# Reshaping a minibinder against a bacterial thioredoxin

Let's begin with the surface the binder covered. The target was the thiol reductase thioredoxin from Oceanospirillaceae, and the site consisted mostly of loops: an exposed tryptophan beside the active-site cysteines, an acidic stretch, and a patch of small hydrophobic residues flanked by an arginine.

The target sequence: MDNTDIRLSSNGHSYPQPLAVAWFSARWCAPCKQLAPIIDRIKSAYQDRLHIEKIDVDDQPELAAEFGVRAVPTLVLISRKKVLSFTVGATPYSELSQWIDRYLDESGN

The starting minibinder, 92 residues long: SNNMQLVVPMPGVIVPKEKAEKTRKKLEKKLKKLAGEDFEVKAKTKEKGDKYEAYALLPSREVIPSDEELDIYYEKAMKIKKKFKKWVEKNQ

This is the structural model for those sequences.
């Protein structure tokens, strides 16, 4: 396996999906709490088409810095080896769903 | 509006386990003096091998509504980080 794949945790666990969302969050972050149920809806709607990895910036500040994350919540959309897009702040479900759909047909390219 | 809160990590210090809480409190106290009213201070410890790291983050106290305001808060936080880093280096 090529070790240039983007890592989403300190453990370096791989995921089979070609498309992933890195979800930068913090326990002290009020807008992050508002996003959580929306992410649950995304998980249910996309199931095995999308990997979602929650990254706690208190626990992994180095990973947040590596992705250039200055604020929470931040969602980073990733195709295996490259960052495709990101959104910052609490995002409504319909907007988030449209954002992800834009890249589903392009994953693995 | 974006509705976000700032994330700026501050430099940490590696110490033995028995000094970790005292060091965390020292970092917290200094950073609170530098941070003013715009920022909350989060000081933490985590295990790092057979030692501990005492470290901090400097989140914004308020929810930030736009990228333009985030840039302003970020510039303030980076000035605080520079002063804090110099203090940590002096006290090593």
């Amino acid at each position: 396996m090529d070790n240039t794949d983007i890592r989403l945790s300190s453990n370096g666990h791989s995921y089979p999906q070609p498309l992933a969302v890195a979800w930068f969050s913090a326990r002290w972050c009020a807008p992050c709490k508002q996003l959580a149920p929306i992410i649950d809806r995304i998980k249910s709607a996309y199931q095995d088409r999308l990997h979602i990895e929650k990254i706690d910036v208190d626990d992994q500040p180095e990973l947040a810095a590596e992705f250039g994350v200055r604020a929470v919540p931040t969602l980073v959309l990733i195709s295996r080896k490259k960052v495709l897009s990101f959104t910052v702040g609490a995002t409504p479900y319909s907007e988030l769903s449209q954002w992800i759909d834009r890249y589903l047909d392009e994953s693995g390219n | 509006s974006n509705n976000m809160q700032l994330v700026v990590p501050m430099p940490g210090v590696i110490v033995p386990k028995e000094k970790a809480e005292k060091t965390r409190k020292k970092l917290e106290k200094k950073l609170k003096k530098l941070a003013g009213e715009d920022f909350e201070v989060k000081a933490k410890t985590k295990e790092k091998g057979d030692k501990y790291e005492a470290y901090a983050l400097l989140p914004s106290r308020e929810v930030i509504p736009s990228d333009e305001e985030l840039d302003i808060y970020y510039e303030k936080a980076m000035k605080i980080k520079k002063k804090f880093k110099k203090w940590v280096e002096k006290n090593q």

All the structures and outcomes here were predicted by computer, and none was checked by experiment. Each trial altered the best design so far, which I'll call the parent.

## Trial 1: M4I+L70M+Y74R

The binder's Met4, in the N-terminal loop, rested against target Ala71 and Val88. On its second helix, Leu70 touched target Arg70 and Ala71, and Tyr74 lay against the same arginine. The M4I+L70M+Y74R mutations severely compromised predicted affinity. The variant had no reliable placement on the target, and with three contact residues changed together, none could be singled out.

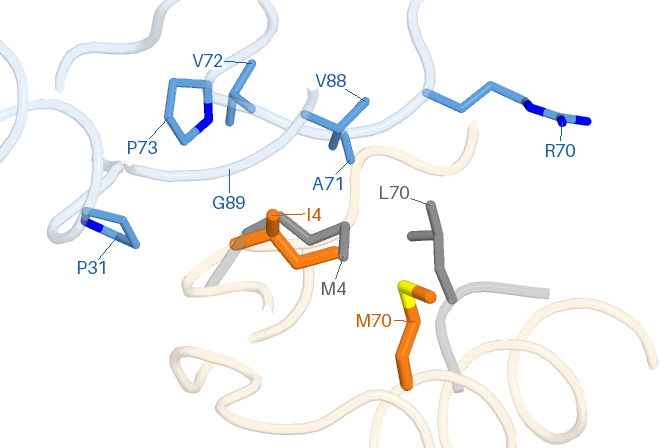
M4I and L70M near target Arg70, Ala71 and Val88, with old side chains gray, new ones orange and target residues blue. Each close-up shows one of several predicted models, with close polar atoms joined by dashes; the text goes by what most predictions agree on, which may be fewer bonds.

## Trial 2: Y74Q

Y74Q changed only the binder tyrosine that lay against target Arg70. One would have expected this variant to bind more weakly than the parent. Its position on the target became uncertain. An aromatic ring offers arginine a broad, flat face, which glutamine probably could not replace.

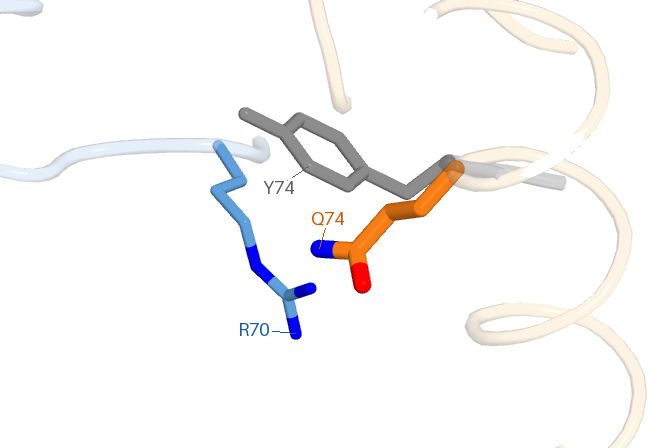
Y74Q beside target Arg70, with the variant superimposed on the parent's pose.

## Trial 3: K33E

K33E reversed a charge on the binder's first helix, where Lys33 had no lasting contact with the target. Honestly, the mutant looked like an improvement in the prediction, and it became the parent.

Glu33 did not engage the target either. Elsewhere, binder Asn2 settled against target Gly89 and Ala90 and hydrogen-bonded to Thr91, while binder Val7 lost its contact with target Val72 and binder Lys44 its salt bridge to target Asp58. The contacts did not explain how the mutation caused this.

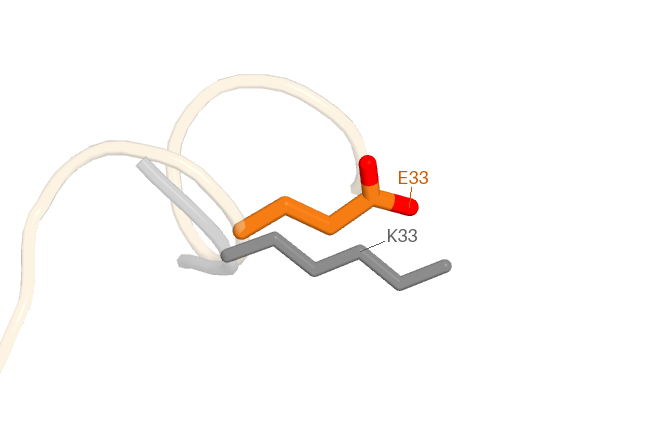
K33E, with no target residue near enough to draw.

## Trial 4: K46I+L57N

Now to the binder's sheet. Lys46, on strand 3, hydrogen-bonded to the backbone of target Asp59 and formed a salt bridge with Glu62. Binder Leu57, on strand 4, touched target Val57 and Asp58. The K46I+L57N mutations reduced predicted affinity.

Asn57 gained a hydrogen bond to target Asp58, but Ile46 only grazed the acidic stretch. Losing a positive charge there plausibly outweighed the new bond, though the two mutations were not separated.

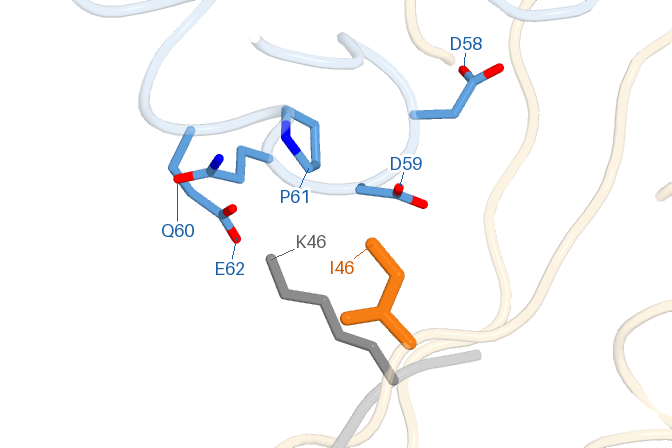
K46I beside target Asp58, Asp59, Pro61 and Glu62.

## Trial 5: G12S+E62K

G12S+E62K altered two binder loop residues, neither in steady contact with the target. One would have expected the variant to bind more tightly than the parent, and both mutations were carried forward. The new residues also stayed off the interface, so direct contacts offered no explanation.

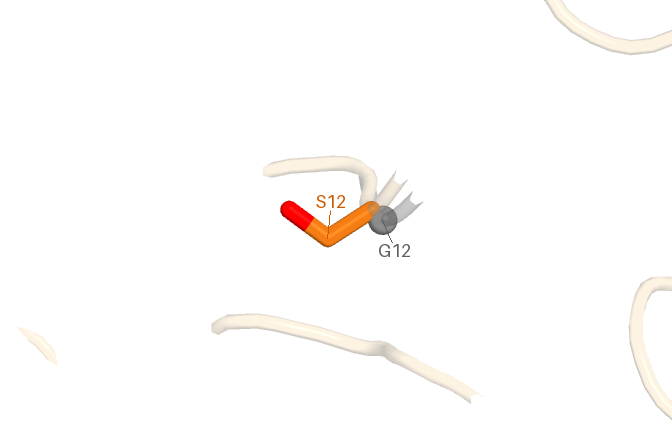
G12S, with no target residue close enough to show.

## Trial 6: E53K+L58I+P65G

Binder Glu53, on strand 4, sat near another negative charge, target Glu62. Binder Leu58 on that strand and Pro65 in a loop had no regular partners on the target. The E53K+L58I+P65G mutant looked like a step forward in the prediction and became the parent.

Lys53 formed a salt bridge with target Glu62, while the other two positions remained uninvolved. Turning repulsion into attraction was a plausible reason, although E53K was never tried alone.

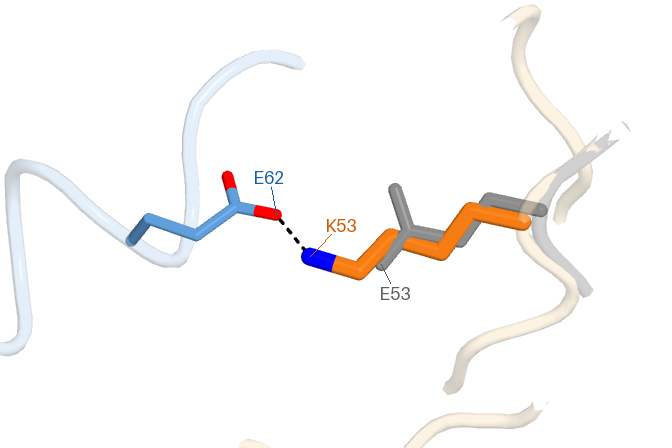
E53K beside target Glu62.

## Trial 7: M4A+Y55W+L57V

Binder Met4 lay against target Ala71 and Val88. On strand 4, Tyr55 hydrogen-bonded to the backbone of target Asp58 and touched Pro61, while binder Leu57 by now only brushed target Val57 and Asp58. The M4A+Y55W+L57V mutations sharply lowered predicted affinity.

Ala4 made only glancing contacts, and neither Trp55 nor Val57 held on to the target. Alanine lacks methionine's reach and tryptophan lacks tyrosine's hydroxyl, so two parts of the interface may have loosened together.

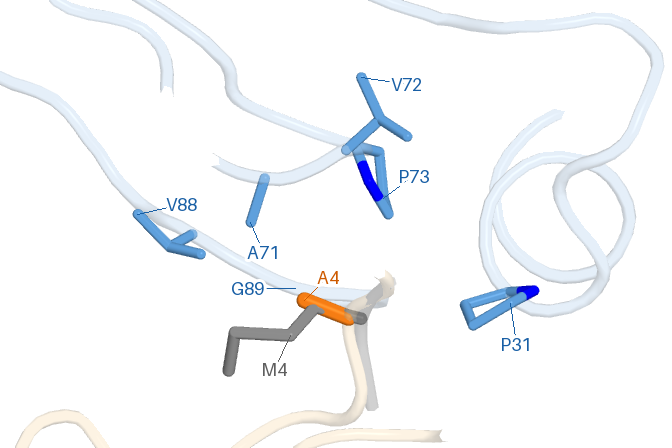
M4A among target Pro31, Ala71, Pro73 and Val88.

## Trial 8: K46Y

K46Y replaced just the binder lysine that reached target Glu62 and the Asp59 backbone. One would have expected this variant to bind far more weakly than the parent. Tyr46 found no stable partner, and binder Leu6 lost its contact with target Arg70. The acidic stretch apparently favored a flexible, positively charged side chain here.

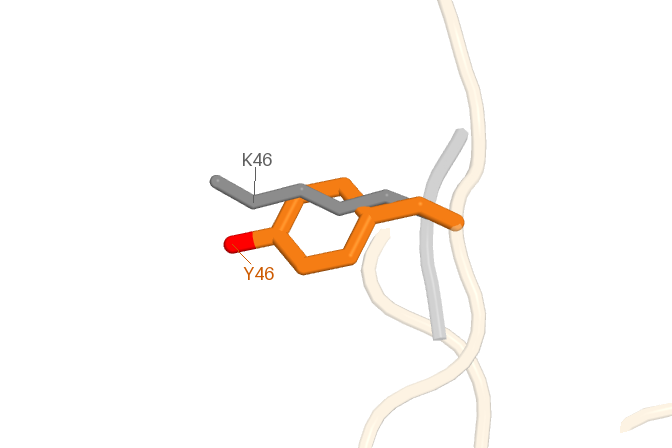
K46Y, with the parent superimposed on the new pose and no target residue near enough to draw.

## Trial 9: M4H+L6I+V7I

Here Met4, beside target Ala71 and Val88, changed along with two residues of the binder's first strand. Leu6 leaned on target Arg70. Val7 nestled against target Trp28, Val57 and Ala71 and shared a backbone hydrogen bond with Arg70. Honestly, the modelled M4H+L6I+V7I mutant looked like a step backward.

His4 kept methionine's partners, and Ile7 added packing against target Arg70 and Val72. However, Ile6 scarcely reached the target, and binder Leu70 lost target Ala71. Those losses, or histidine's polarity on a hydrophobic patch, might have been responsible.

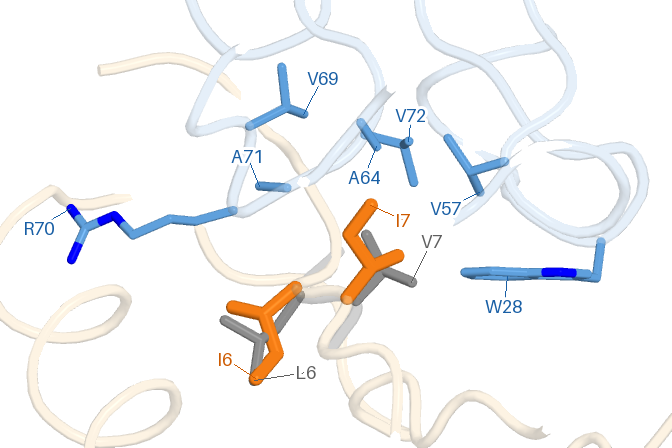
V7I and L6I near target Trp28, Val57, Arg70 and Ala71.

## Trial 10: V7N+V63I+D71N

Binder Val7 occupied the hydrophobic patch by target Trp28, loop residue Val63 touched target Pro31, and Asp71 on the binder's second helix formed a salt bridge with target Arg70. The V7N+V63I+D71N mutations badly compromised predicted affinity. No dependable bound arrangement emerged. Putting an amide in the patch and neutralizing the aspartate were both plausible causes.

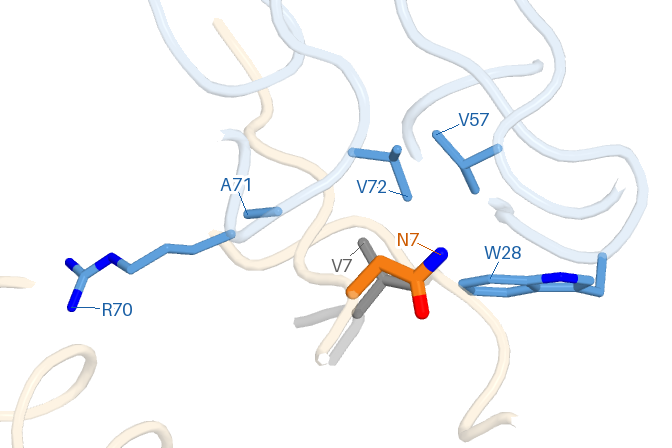
V7N near target Trp28, Val57 and Ala71, with the variant superimposed on the parent's pose.

## Trial 11: L6P+K44E

Binder Leu6 touched target Arg70, while Lys44, on strand 3, lay against target Asp58 and near the like charge of Arg27. One would have expected the L6P+K44E variant to bind much more weakly than the parent.

Glu44 did form a salt bridge with target Arg27. But Pro6 made little contact, binder Lys42 left target Trp28, and binder Lys46 lost both its polar links. Proline may have distorted the first strand, or glutamate may have been unwelcome near the acidic stretch.

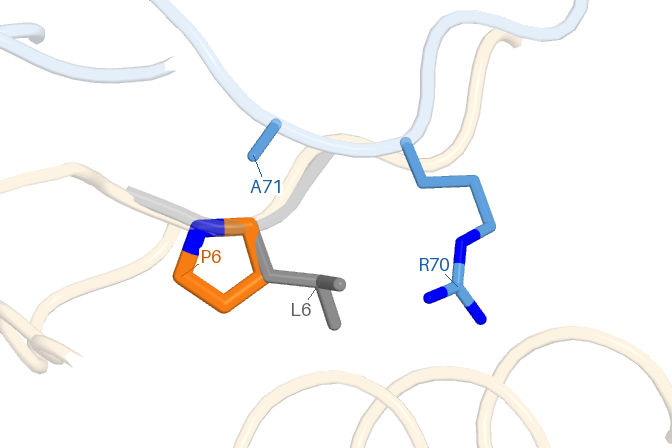
L6P beside target Arg70 and Ala71.

## Trial 12: K46G+Y55V

Binder Lys46 and Tyr55 hydrogen-bonded to the target backbone at Asp59 and Asp58, and also met target Glu62 and Pro61, respectively. The K46G+Y55V mutant looked like a large step backward in the prediction. Neither replacement kept hold of the target, and binder Lys53 lost its salt bridge too. Glycine and valine were probably too short, and neither offers a side-chain hydrogen bond.

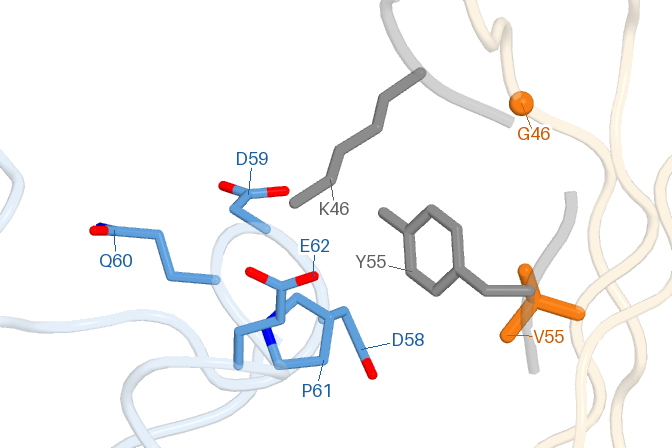
K46G and Y55V facing target residues Asp58 through Glu62.

## Trial 13: M4A+V7W

This pair shrank binder Met4, which touched target Ala71 and Val88, and enlarged binder Val7, which touched target Trp28, Val57 and Ala71. The M4A+V7W mutations lowered predicted affinity.

Ala4 again only skimmed the surface. Trp7 kept the backbone bond and target Val57, but exchanged target Trp28 and Ala71 for Pro61, Ala64 and Val69. Binder Leu6, Lys42 and Lys44 lost contacts as well, suggesting that the bulky ring, the missing methionine or both had shifted the fit.

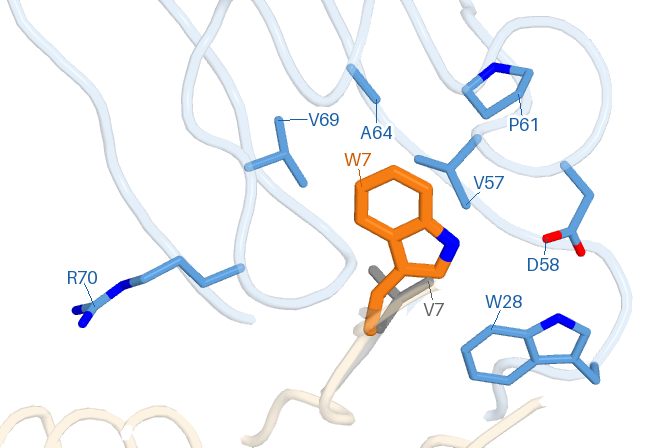
V7W among target Trp28, Val57, Pro61, Ala64 and Val69.

## Trial 14: Y74I

Y74I put a branched hydrophobic residue in place of the binder ring lying against target Arg70. One would have expected this variant to bind far more weakly than the parent. It could not be placed on the target with confidence. Taken with the glutamine result, this suggested that the flat aromatic shape mattered, and that hydrophobicity alone was insufficient.

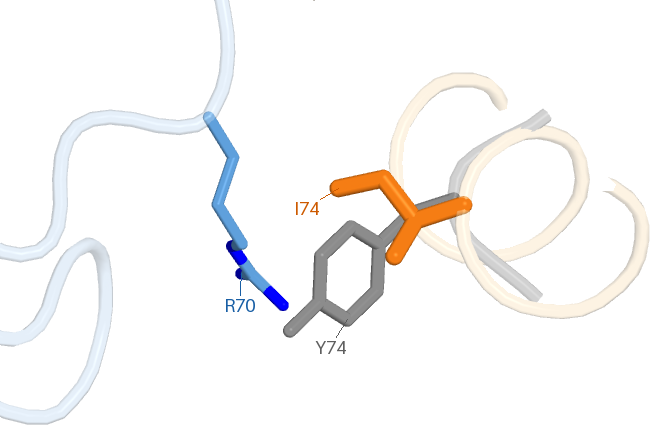
Y74I beside target Arg70.

## Trial 15: V7S

V7S changed only the binder valine tucked against target Trp28, Val57 and Ala71. Honestly, the modelled mutant looked like a major setback. As in the trial with asparagine here, no convincing pose remained. A small polar side chain probably gave up too much hydrophobic packing.

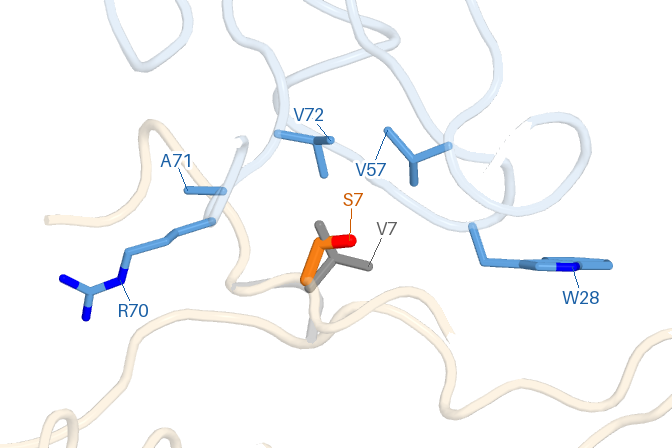
V7S near target Trp28, Val57, Ala71 and Val72.

## Trial 16: K44L+P59V+L70A

Binder Lys44 touched target Asp58 near the positive Arg27, Pro59 on binder strand 4 rested on target Trp28, and binder Leu70 met target Arg70 and Ala71. The K44L+P59V+L70A mutations boosted predicted affinity, and all three were kept.

Leu44 and Val59 preserved their predecessors' packing, binder Leu57 settled against target Asp58, and Ala70 hardly reached target Arg70. Relieving the repulsion with target Arg27 may have helped, but no variant isolated that effect.

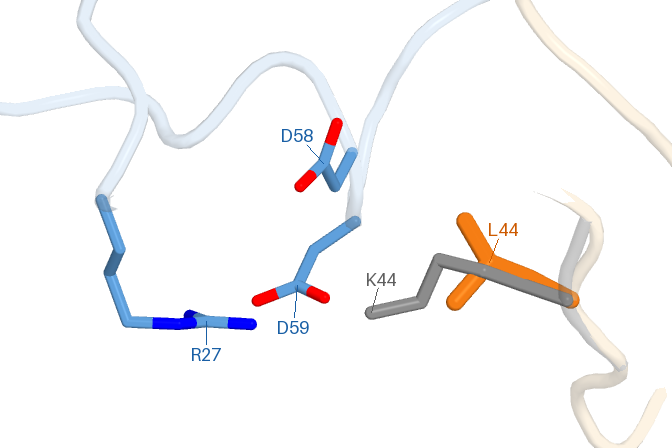
K44L near target Arg27, Asp58 and Asp59.

## Trial 17: K46Y

K46Y came up again in the new parent, where binder Lys46 still engaged target Glu62 and the Asp59 backbone. One would have expected the variant to bind much more weakly than that parent.

This time Tyr46 lay against target Pro61 and hydrogen-bonded to Glu62, which also gained a salt bridge from binder Lys48, while binder Leu57 lost target Asp58. The new contacts apparently could not replace the charge and backbone hydrogen bond of Lys46.

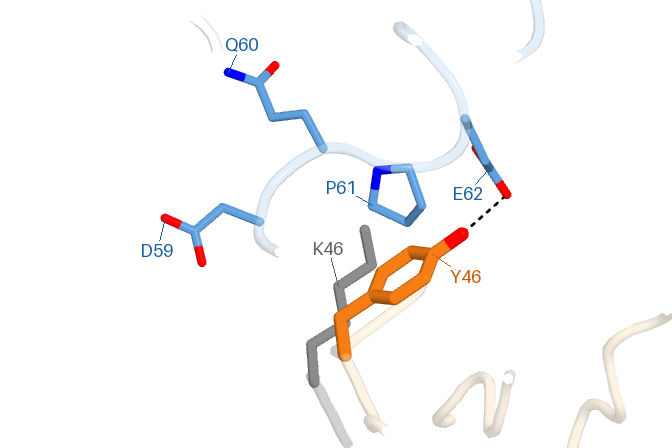
K46Y beside target Asp59, Gln60, Pro61 and Glu62.

## The best design: G12S+K33E+K44L+E53K+L58I+P59V+E62K+P65G+L70A

The best design came from trial 16 and also carried the mutations of trials 3, 5 and 6. In the predictions it fared far better than the starting design and had a confidently modelled interface.

Its sequence: SNNMQLVVPMPSVIVPKEKAEKTRKKLEKKLKELAGEDFEVKALTKEKGDKYKAYALIVSRKVIGSDEEADIYYEKAMKIKKKFKKWVEKNQ

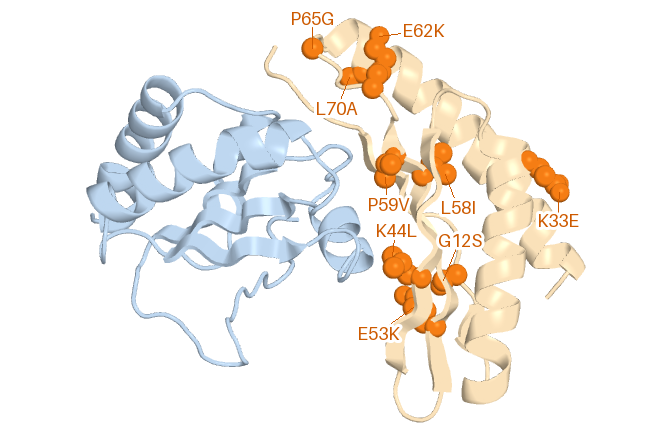
The whole final complex, with the target pale blue, the binder pale orange and the mutated side chains as orange spheres.

So what did this target want? At the hydrophobic patch, the predictions favored an extended binder segment, with Asn3, Gln5 and Val7 making backbone hydrogen bonds to target Ala90, Val72 and Arg70. They preferred compact, hydrophobic valine at position 7. Met4 and Leu6 also seemed worth keeping, though they were only changed in combinations. Against target Arg70, the predictions favored aromatic Tyr74 on the binder, accompanied by the salt bridge from Asp71.

Along the acidic stretch, they favored binder Lys46 and, on less direct evidence, a positive charge at 53, tyrosine's hydroxyl at 55 and an uncharged side chain at 44. They disfavored polar residues at binder position 7, loss of the ring at 74 and every replacement tried for Lys46. Variants containing a larger residue at 7, alanine at 4 or proline at 6 were also predicted to bind more weakly, even when they gained new contacts.